# A minibinder against a bacterial response regulator

The target was a bacterial response regulator, a member of the protein family that relays signals in two-component systems. Its site comprised an exposed strand edge, a neighbouring helix bearing both hydrophobic and acidic side chains, and the loops around them.

Target sequence: MKSVLIVEDEILIAMEIERILEEAGYRVIAIAADQQEALRAGEKADLALIDLNLRDGPTGPIIARELAAQYGVRVVYVTANPAQIGEPASTAMGCIRKPFTDDAILTAVAVAAGAENASLSHEGLIGLRTAI

The starting design, an 81-residue minibinder: PSALERAVLAFIRLVIAISRARMAATIGPGETLTRSFRVPDPALGVEYRIDIRATATPLDPRDPRRKREDARVRIERRPLQ

This is the structural model for those sequences.
């Protein structure tokens, strides 16, 4: 069973991602609204869904790189503006464009959970292997 | 308190109740789950930061359904930034 960290400070978005993942059998171990909470929870996470703008500012890209470097957490970005990602985390698997569908969330997480050469061909997903 | 303040506080209570119920349904024995949220109130120039920490203490090693769940809730009011 895969443990998921959600990094998102907008309450309704965070709770909707939580619902989608838990209904599909993933365990949401934390919802973090800033860098401090994300790094505290990240040690126990297999993967993280990370928004770029949080309650402590535009810290999402920093959080993603730190979770990857410190804990090897696989990262999927969730954002309205993928250009703001900058240099992707070393473990970044892709990007979900907001607004998202249930299927976009589940497809991205399934790819991240497998950590294998799965295609990110879903319409709401953007691959990051060549930078966005 | 104003009608708007009462509505924000009612929303916060509802979110806490929903989050606690979801965490209780998910938490396993010996686990800790956390939820952190931000609720801005621009009319007052503040935001509320909500932090929920749930722990489950196992009561019977043969039955994982027998556990005691405790949740701590912290609400912090801060100036908007």
């Amino acid at each position: 069973m895969k443990s998921v960290l959600i990094v998102e400070d907008e309450i309704l978005i965070a709770m909707e991602i939580e619902r989608i993942l838990e209904e599909a059998g993933y365990r949401v171990i934390a919802i973090a609204a800033d860098q401090q909470e994300a790094l505290r929870a990240g040690e126990k996470a297999d993967l993280a869904l990370i928004d770029l703008n949080l309650r402590d500012g535009p810290t999402g890209p920093i959080i993603a790189r730190e979770l990857a470097a410190q804990y090897g957490v696989r990262v999927v970005y969730v954002t309205a503006n993928p250009a703001q990602i900058g240099e992707p985390a070393s473990t970044a698997m892709g990007c979900i464009r907001k607004p998202f569908t249930d299927d976009a969330i589940l497809t991205a997480v399934a790819v991240a959970a497998g950590a294998e050469n799965a295609s990110l061909s879903h319409e709401g997903l953007i691959g990051l292997r060549t930078a966005i | 308190p104003s009608a708007l303040e009462r509505a924000v506080l009612a929303f916060i209570r509802l979110v806490i109740a929903i989050s606690r119920a979801r965490m209780a349904a998910t938490i396993g024995p010996g686990e800790t789950l956390t939820r952190s949220f931000r609720v801005p109130d621009p009319a007052l120039g503040v935001e509320y930061r909500i932090d929920i920490r749930a722990t489950a203490t196992p009561l019977d090693p043969r039955d994982p359904r027998r556990k005691r769940e405790d949740a701590r809730v912290r609400i912090e009011r801060r100036p908007l930034q």

Everything said here about structure and binding comes from computational prediction rather than measurement.

In the starting model, the binder's first strand paired with the target's edge, T34 and S36 making backbone hydrogen bonds along target I29 and I31. The binder's first helix laid F11 and V15 against target I11, and I18 against target M15, while its second strand faced the loop carrying target R55. A script chose the edits, and each candidate was built from and compared with the incumbent, the best design up to that point.

## The strands and the target's edge

The first candidate combined F37→Q + R49→H, and the modelled interaction became far weaker. Binder F37 had rested among target I11, M15 and I31, with its backbone hydrogen-bonded to target R55. Binder R49, on the second strand, had lain against that same arginine and bonded to its backbone despite their like charges. The candidate could not be placed reliably, so there were no new contacts to read, and this pair alone could not show which edit was responsible.

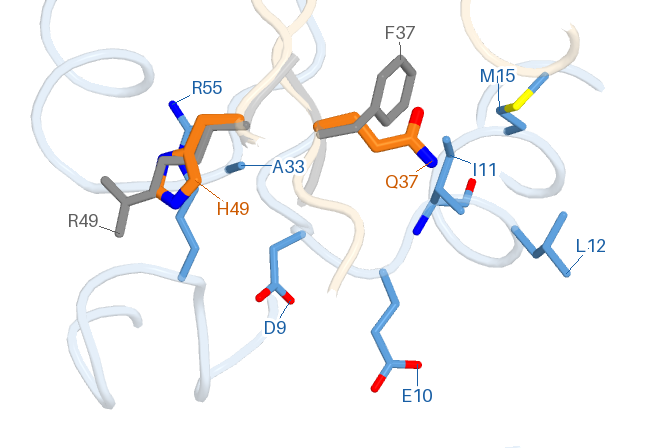
F37→Q + R49→H laid onto the incumbent's pose near target I11, M15 and R55, with old side chains gray, new ones orange and target residues blue. These views use one predicted model apiece and draw its polar contacts as dashes; the discussion ignores those that don't recur across predictions.

Next came L33→A + D51→N, which also weakened the predicted interaction greatly. Binder L33 had covered target I29, and binder D51 had formed a salt bridge with target R55 while sitting close to the acidic target E37. Alanine offers less hydrophobic surface, and asparagine gives up the attraction along with the repulsion. Either loss might explain why no dependable binding mode emerged.

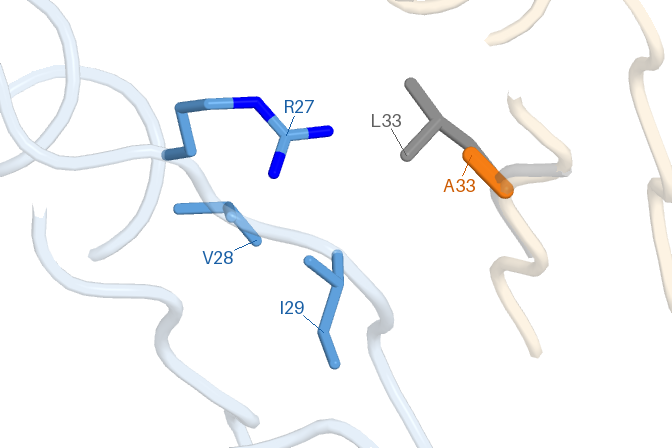
L33→A superposed on the incumbent's pose, beside target R27, V28 and I29.

With F37→Q alone, the modelled interaction was again far weaker. The binder's placement became uncertain, showing that this edit could by itself account for the first candidate's result. Glutamine's amide needs hydrogen-bonding partners, which the side chains of target I11, M15 and I31 are poorly equipped to supply, so it probably could not replace the phenyl ring on that greasy patch.

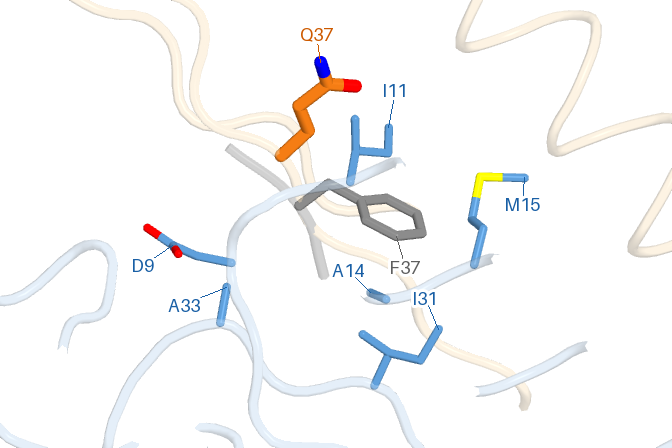
F37→Q set into the incumbent's pose among target I11, A14, M15 and I31.

## The charged rim

The edit R35→F cost much of the interaction's predicted strength. From the first strand, binder R35 had formed salt bridges with target E18 and E22, donated a hydrogen bond to the backbone of target V28, and leaned on target I31. Phenylalanine could in principle keep the nonpolar contact, but it has neither charge nor a side-chain donor. The model offered no credible arrangement for this complex.

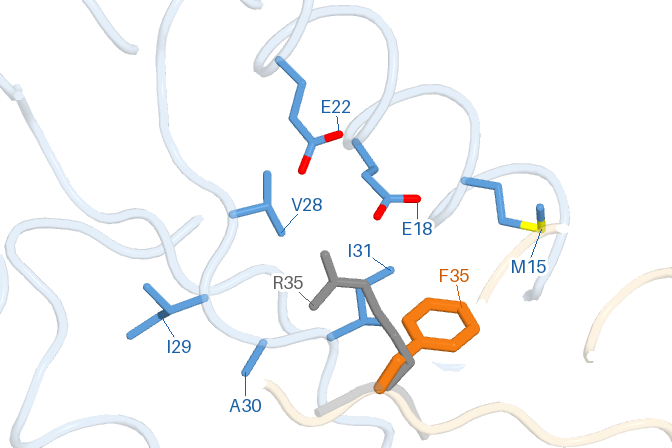
R35→F overlaid on the incumbent's pose, with target E18, E22, V28 and I31.

On the binder's first helix, R22→Y made the computed interaction much weaker. R22 had also formed a salt bridge with target E18, and the tyrosine candidate had no well-defined position on the target. Because R35 was still present, the result suggested that this acidic patch was best served by arginines from both helix and strand.

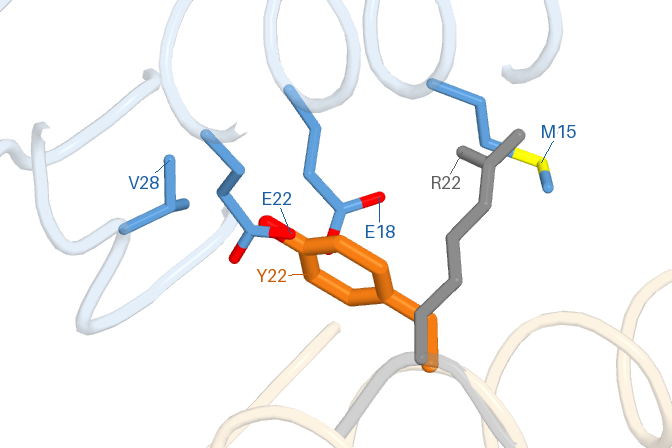
R22→Y placed on the incumbent's pose near target M15, E18 and E22.

Back on the strand, R35→Y gave a far weaker modelled interaction. Unlike phenylalanine, tyrosine can donate a hydrogen bond, yet the docking remained unresolved. A neutral hydroxyl on a rigid ring was apparently no substitute for a flexible cation reaching both target E18 and E22.

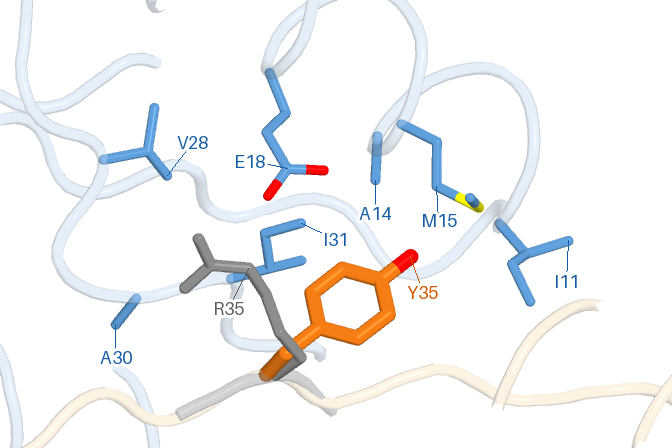
R35→Y laid onto the incumbent's pose, with target M15, E18, V28 and I31.

When the edit was R35→W, the predicted interaction likewise weakened sharply. Tryptophan brought a broad surface and a ring NH, but no trustworthy complex resulted. Missing charge was a likely cause for all three aromatics, although their bulk could also have interfered with strand pairing.

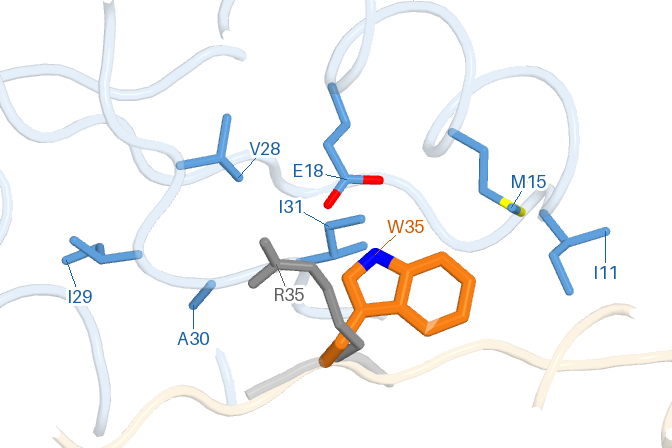
R35→W superposed on the incumbent's pose near target M15, E18, V28 and I31.

The candidate carrying E31→Y was modelled to interact far more weakly. Binder E31, early in the first strand, had made a salt bridge with target R27. Tyrosine can stack against arginine, but with the binder's position in doubt there was no evidence that it did, and the lost charge pair was the simplest explanation. The starting design remained the incumbent.

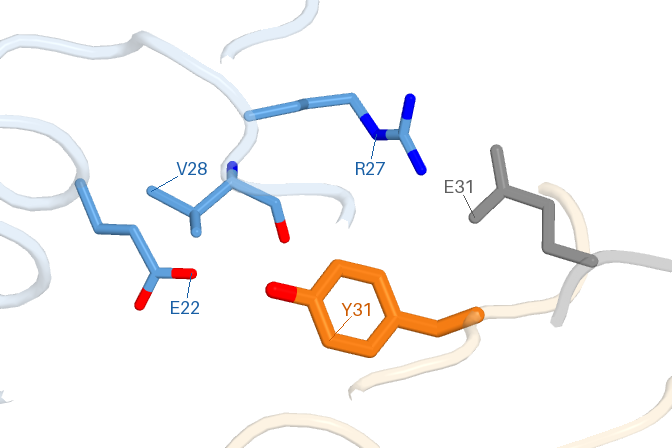
E31→Y on the incumbent's pose, alongside target E22, R27 and V28.

In the first helix, T26→N made the modelled interaction far stronger. Binder T26 had only grazed target E22, and the asparagine brushed target E22 and R27 just as lightly. Elsewhere, new contacts appeared between binder R35 and target V28, binder F37 and target A14, and binder V39 and target I11. Replacing a β-branched residue may have let the helix and strand settle more closely, but the contacts of N26 itself did not explain so large a gain. This candidate became the incumbent.

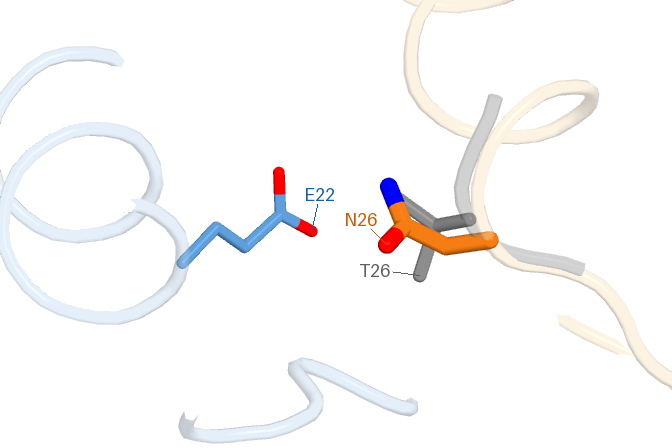
T26→N beside target E22.

## Along the paired strand

On that background, R38→D weakened the computed interaction. Binder R38 had lain against target D9 and R55 and shared a backbone hydrogen bond with that aspartate. The new D38 kept only the contact with target R55. Binder F37 lost its contact with target A14 and its backbone bond to target R55, and binder V39 left target I11.

New salt bridges, from binder E47 to target R55 and binder R49 to target D34, did not make up the difference. A carboxylate next to target D9 plausibly pushed this end of the strand away.

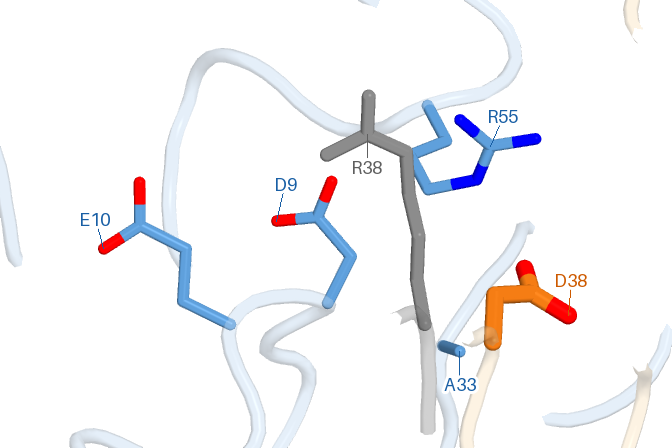
R38→D with target D9, E10 and R55.

The next candidate, L33→R, had a much weaker predicted interaction. Leucine had given target I29 a hydrophobic partner, whereas the arginine version found no convincing fit. A charge probably sat badly against that isoleucine, particularly with target R27 nearby. This agreed with the earlier pair containing L33→A, without proving that alanine had been at fault there.

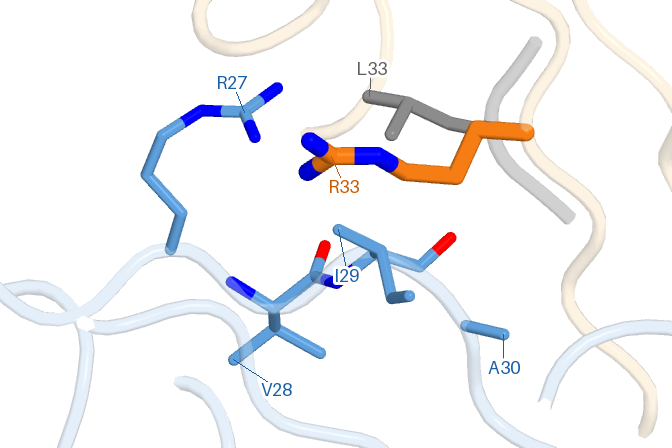
L33→R overlaid on the incumbent's pose, next to target R27 and I29.

Together, R22→Y + F37→M left the modelled interaction far weaker. In the incumbent, binder R22 bonded to the backbone of target M15 as well as pairing with target E18, and binder F37 touched target I11, A14, M15 and I31. The new geometry was too uncertain to interpret. Since R22→Y had already been very damaging alone in the starting design, the result said little about methionine at position 37.

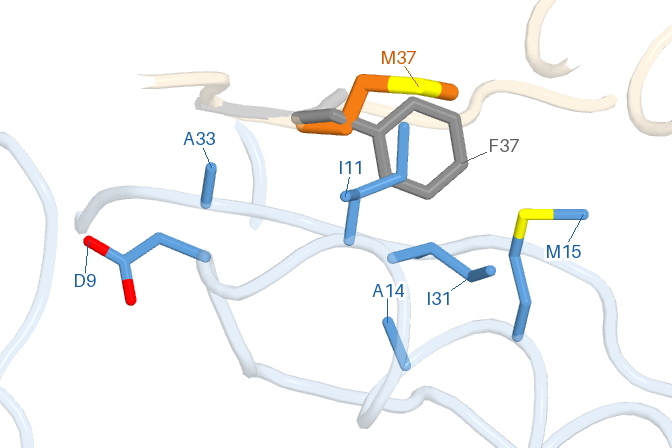
F37→M set into the incumbent's pose among target I11, A14, M15 and I31.

With R35→I, the interaction was predicted to be far weaker. Isoleucine might have preserved the arginine's nonpolar contacts with target V28 and I31, but could not pair with target E18 and E22, and the binder again lacked a reliable placement. A smaller aliphatic residue had now fared like the aromatics, pointing to arginine's charge and hydrogen bonding rather than to crowding alone.

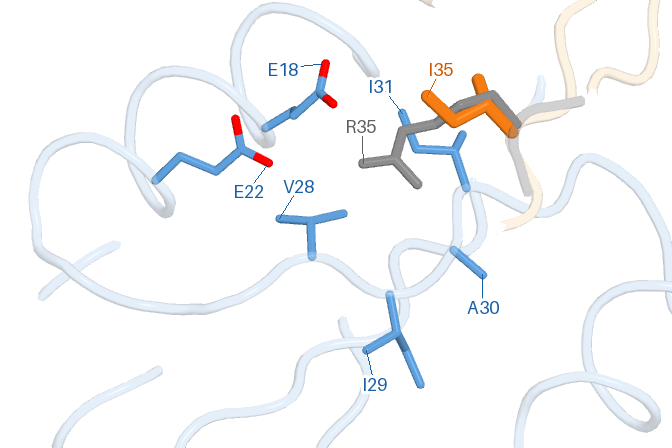
R35→I laid onto the incumbent's pose, with target E18, E22, V28 and I31.

## The target's R55 loop and hydrophobic patch

The pair F37→Y + R49→Y left the modelled interaction essentially unchanged. Binder Y37 kept the contacts with target I11, A14, M15 and I31 and the backbone bond to target R55. Binder Y49, like the arginine before it, lay against target R55 and bonded to its backbone, while binder R38 gained a salt bridge with target D9. Keeping an aromatic ring at position 37 seemed to preserve the fit, though opposing effects of the two edits could have cancelled. Neither was carried forward.

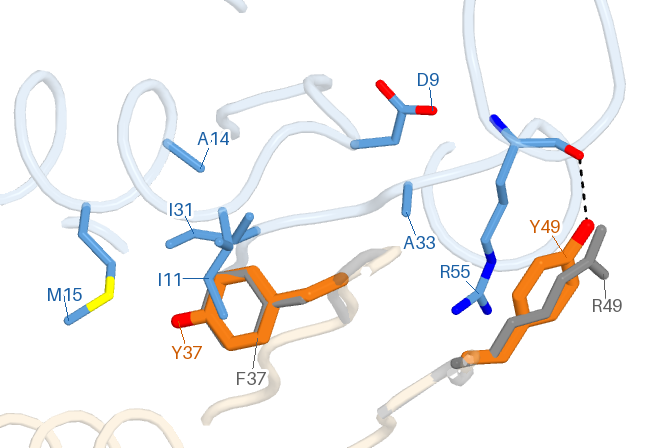
F37→Y + R49→Y with target I11, A14, M15, I31 and R55.

By itself, R49→H strengthened the predicted interaction. Histidine stayed against target R55 but gave up the hydrogen bond to its backbone. Being mostly neutral, it probably relieved the repulsion between the two arginines. Tyrosine had removed that charge too, without a net gain, but only alongside another edit. The contacts were not a full explanation, since binder R53 now approached the like-charged target R40 and binder R35 lost its packing against target V28. H49 joined N26 in the incumbent.

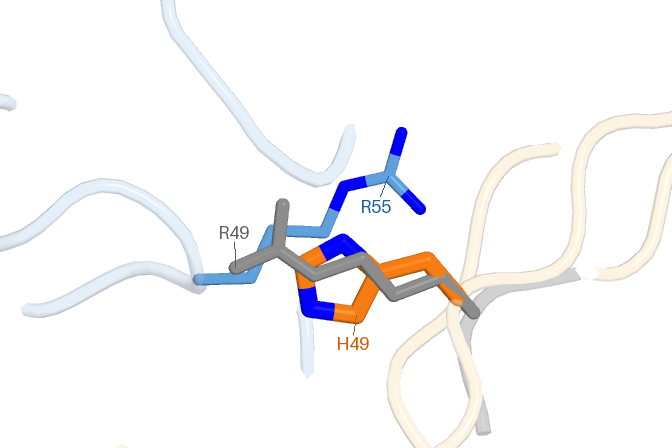
R49→H against target R55.

Adding A25→R + V39→L made the modelled interaction stronger. Binder position 25, in the first helix, had no persistent contact with the target as either alanine or arginine. Binder L39 met target I11 as valine had, and its longer side chain may have fitted more snugly. Meanwhile, binder R22 regained its hydrogen bond to the backbone of target M15, and binder N26 formed one with target E22. Neither edit was tested alone, so the gain could only be assigned to the pair, and both were kept.

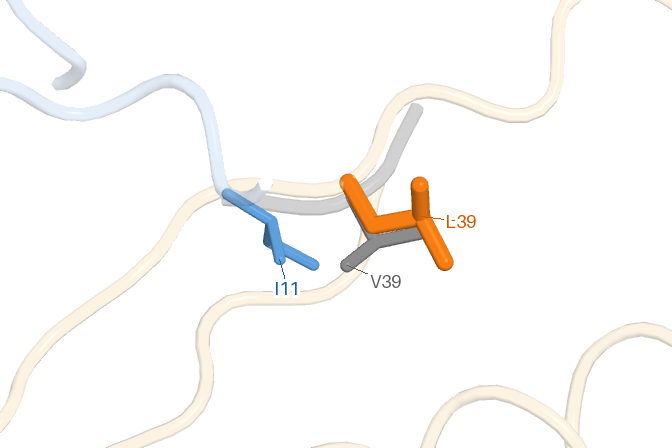
V39→L against target I11.

## The interface as a whole

The best design carried A25→R + T26→N + V39→L + R49→H. Its modelled interaction was far stronger than that of the start, and its interface was predicted with confidence.

Final sequence: PSALERAVLAFIRLVIAISRARMARNIGPGETLTRSFRLPDPALGVEYHIDIRATATPLDPRDPRRKREDARVRIERRPLQ

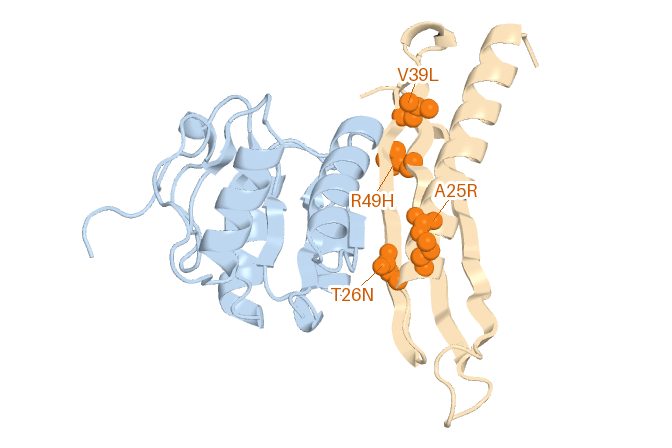
The whole final complex, with the target pale blue, the binder pale orange and the side chains that differ from the start as orange spheres.

The predictions favored a binder that paired a strand with the target's edge through the backbones of T34 and S36, and flanked it with matching side chains. The target's patch of I11, A14, M15 and I31 suited an aromatic ring at binder position 37, supported by hydrophobic residues at 11, 15, 18 and 39, while binder L33 suited target I29. Around the rim, the models favored binder R22 and R35 facing the target's acidic E18 and E22, binder E31 facing target R27, and asparagine over threonine at binder position 26. Near target D9 and R55, they preferred arginine to aspartate at binder position 38, and histidine to arginine at 49.

The changes to avoid, by these predictions, were trading the salt bridges of binder positions 22, 31 or 35 for aromatic or aliphatic bulk, putting glutamine at 37 or arginine at 33 against hydrophobic surface, and placing an acid beside target D9.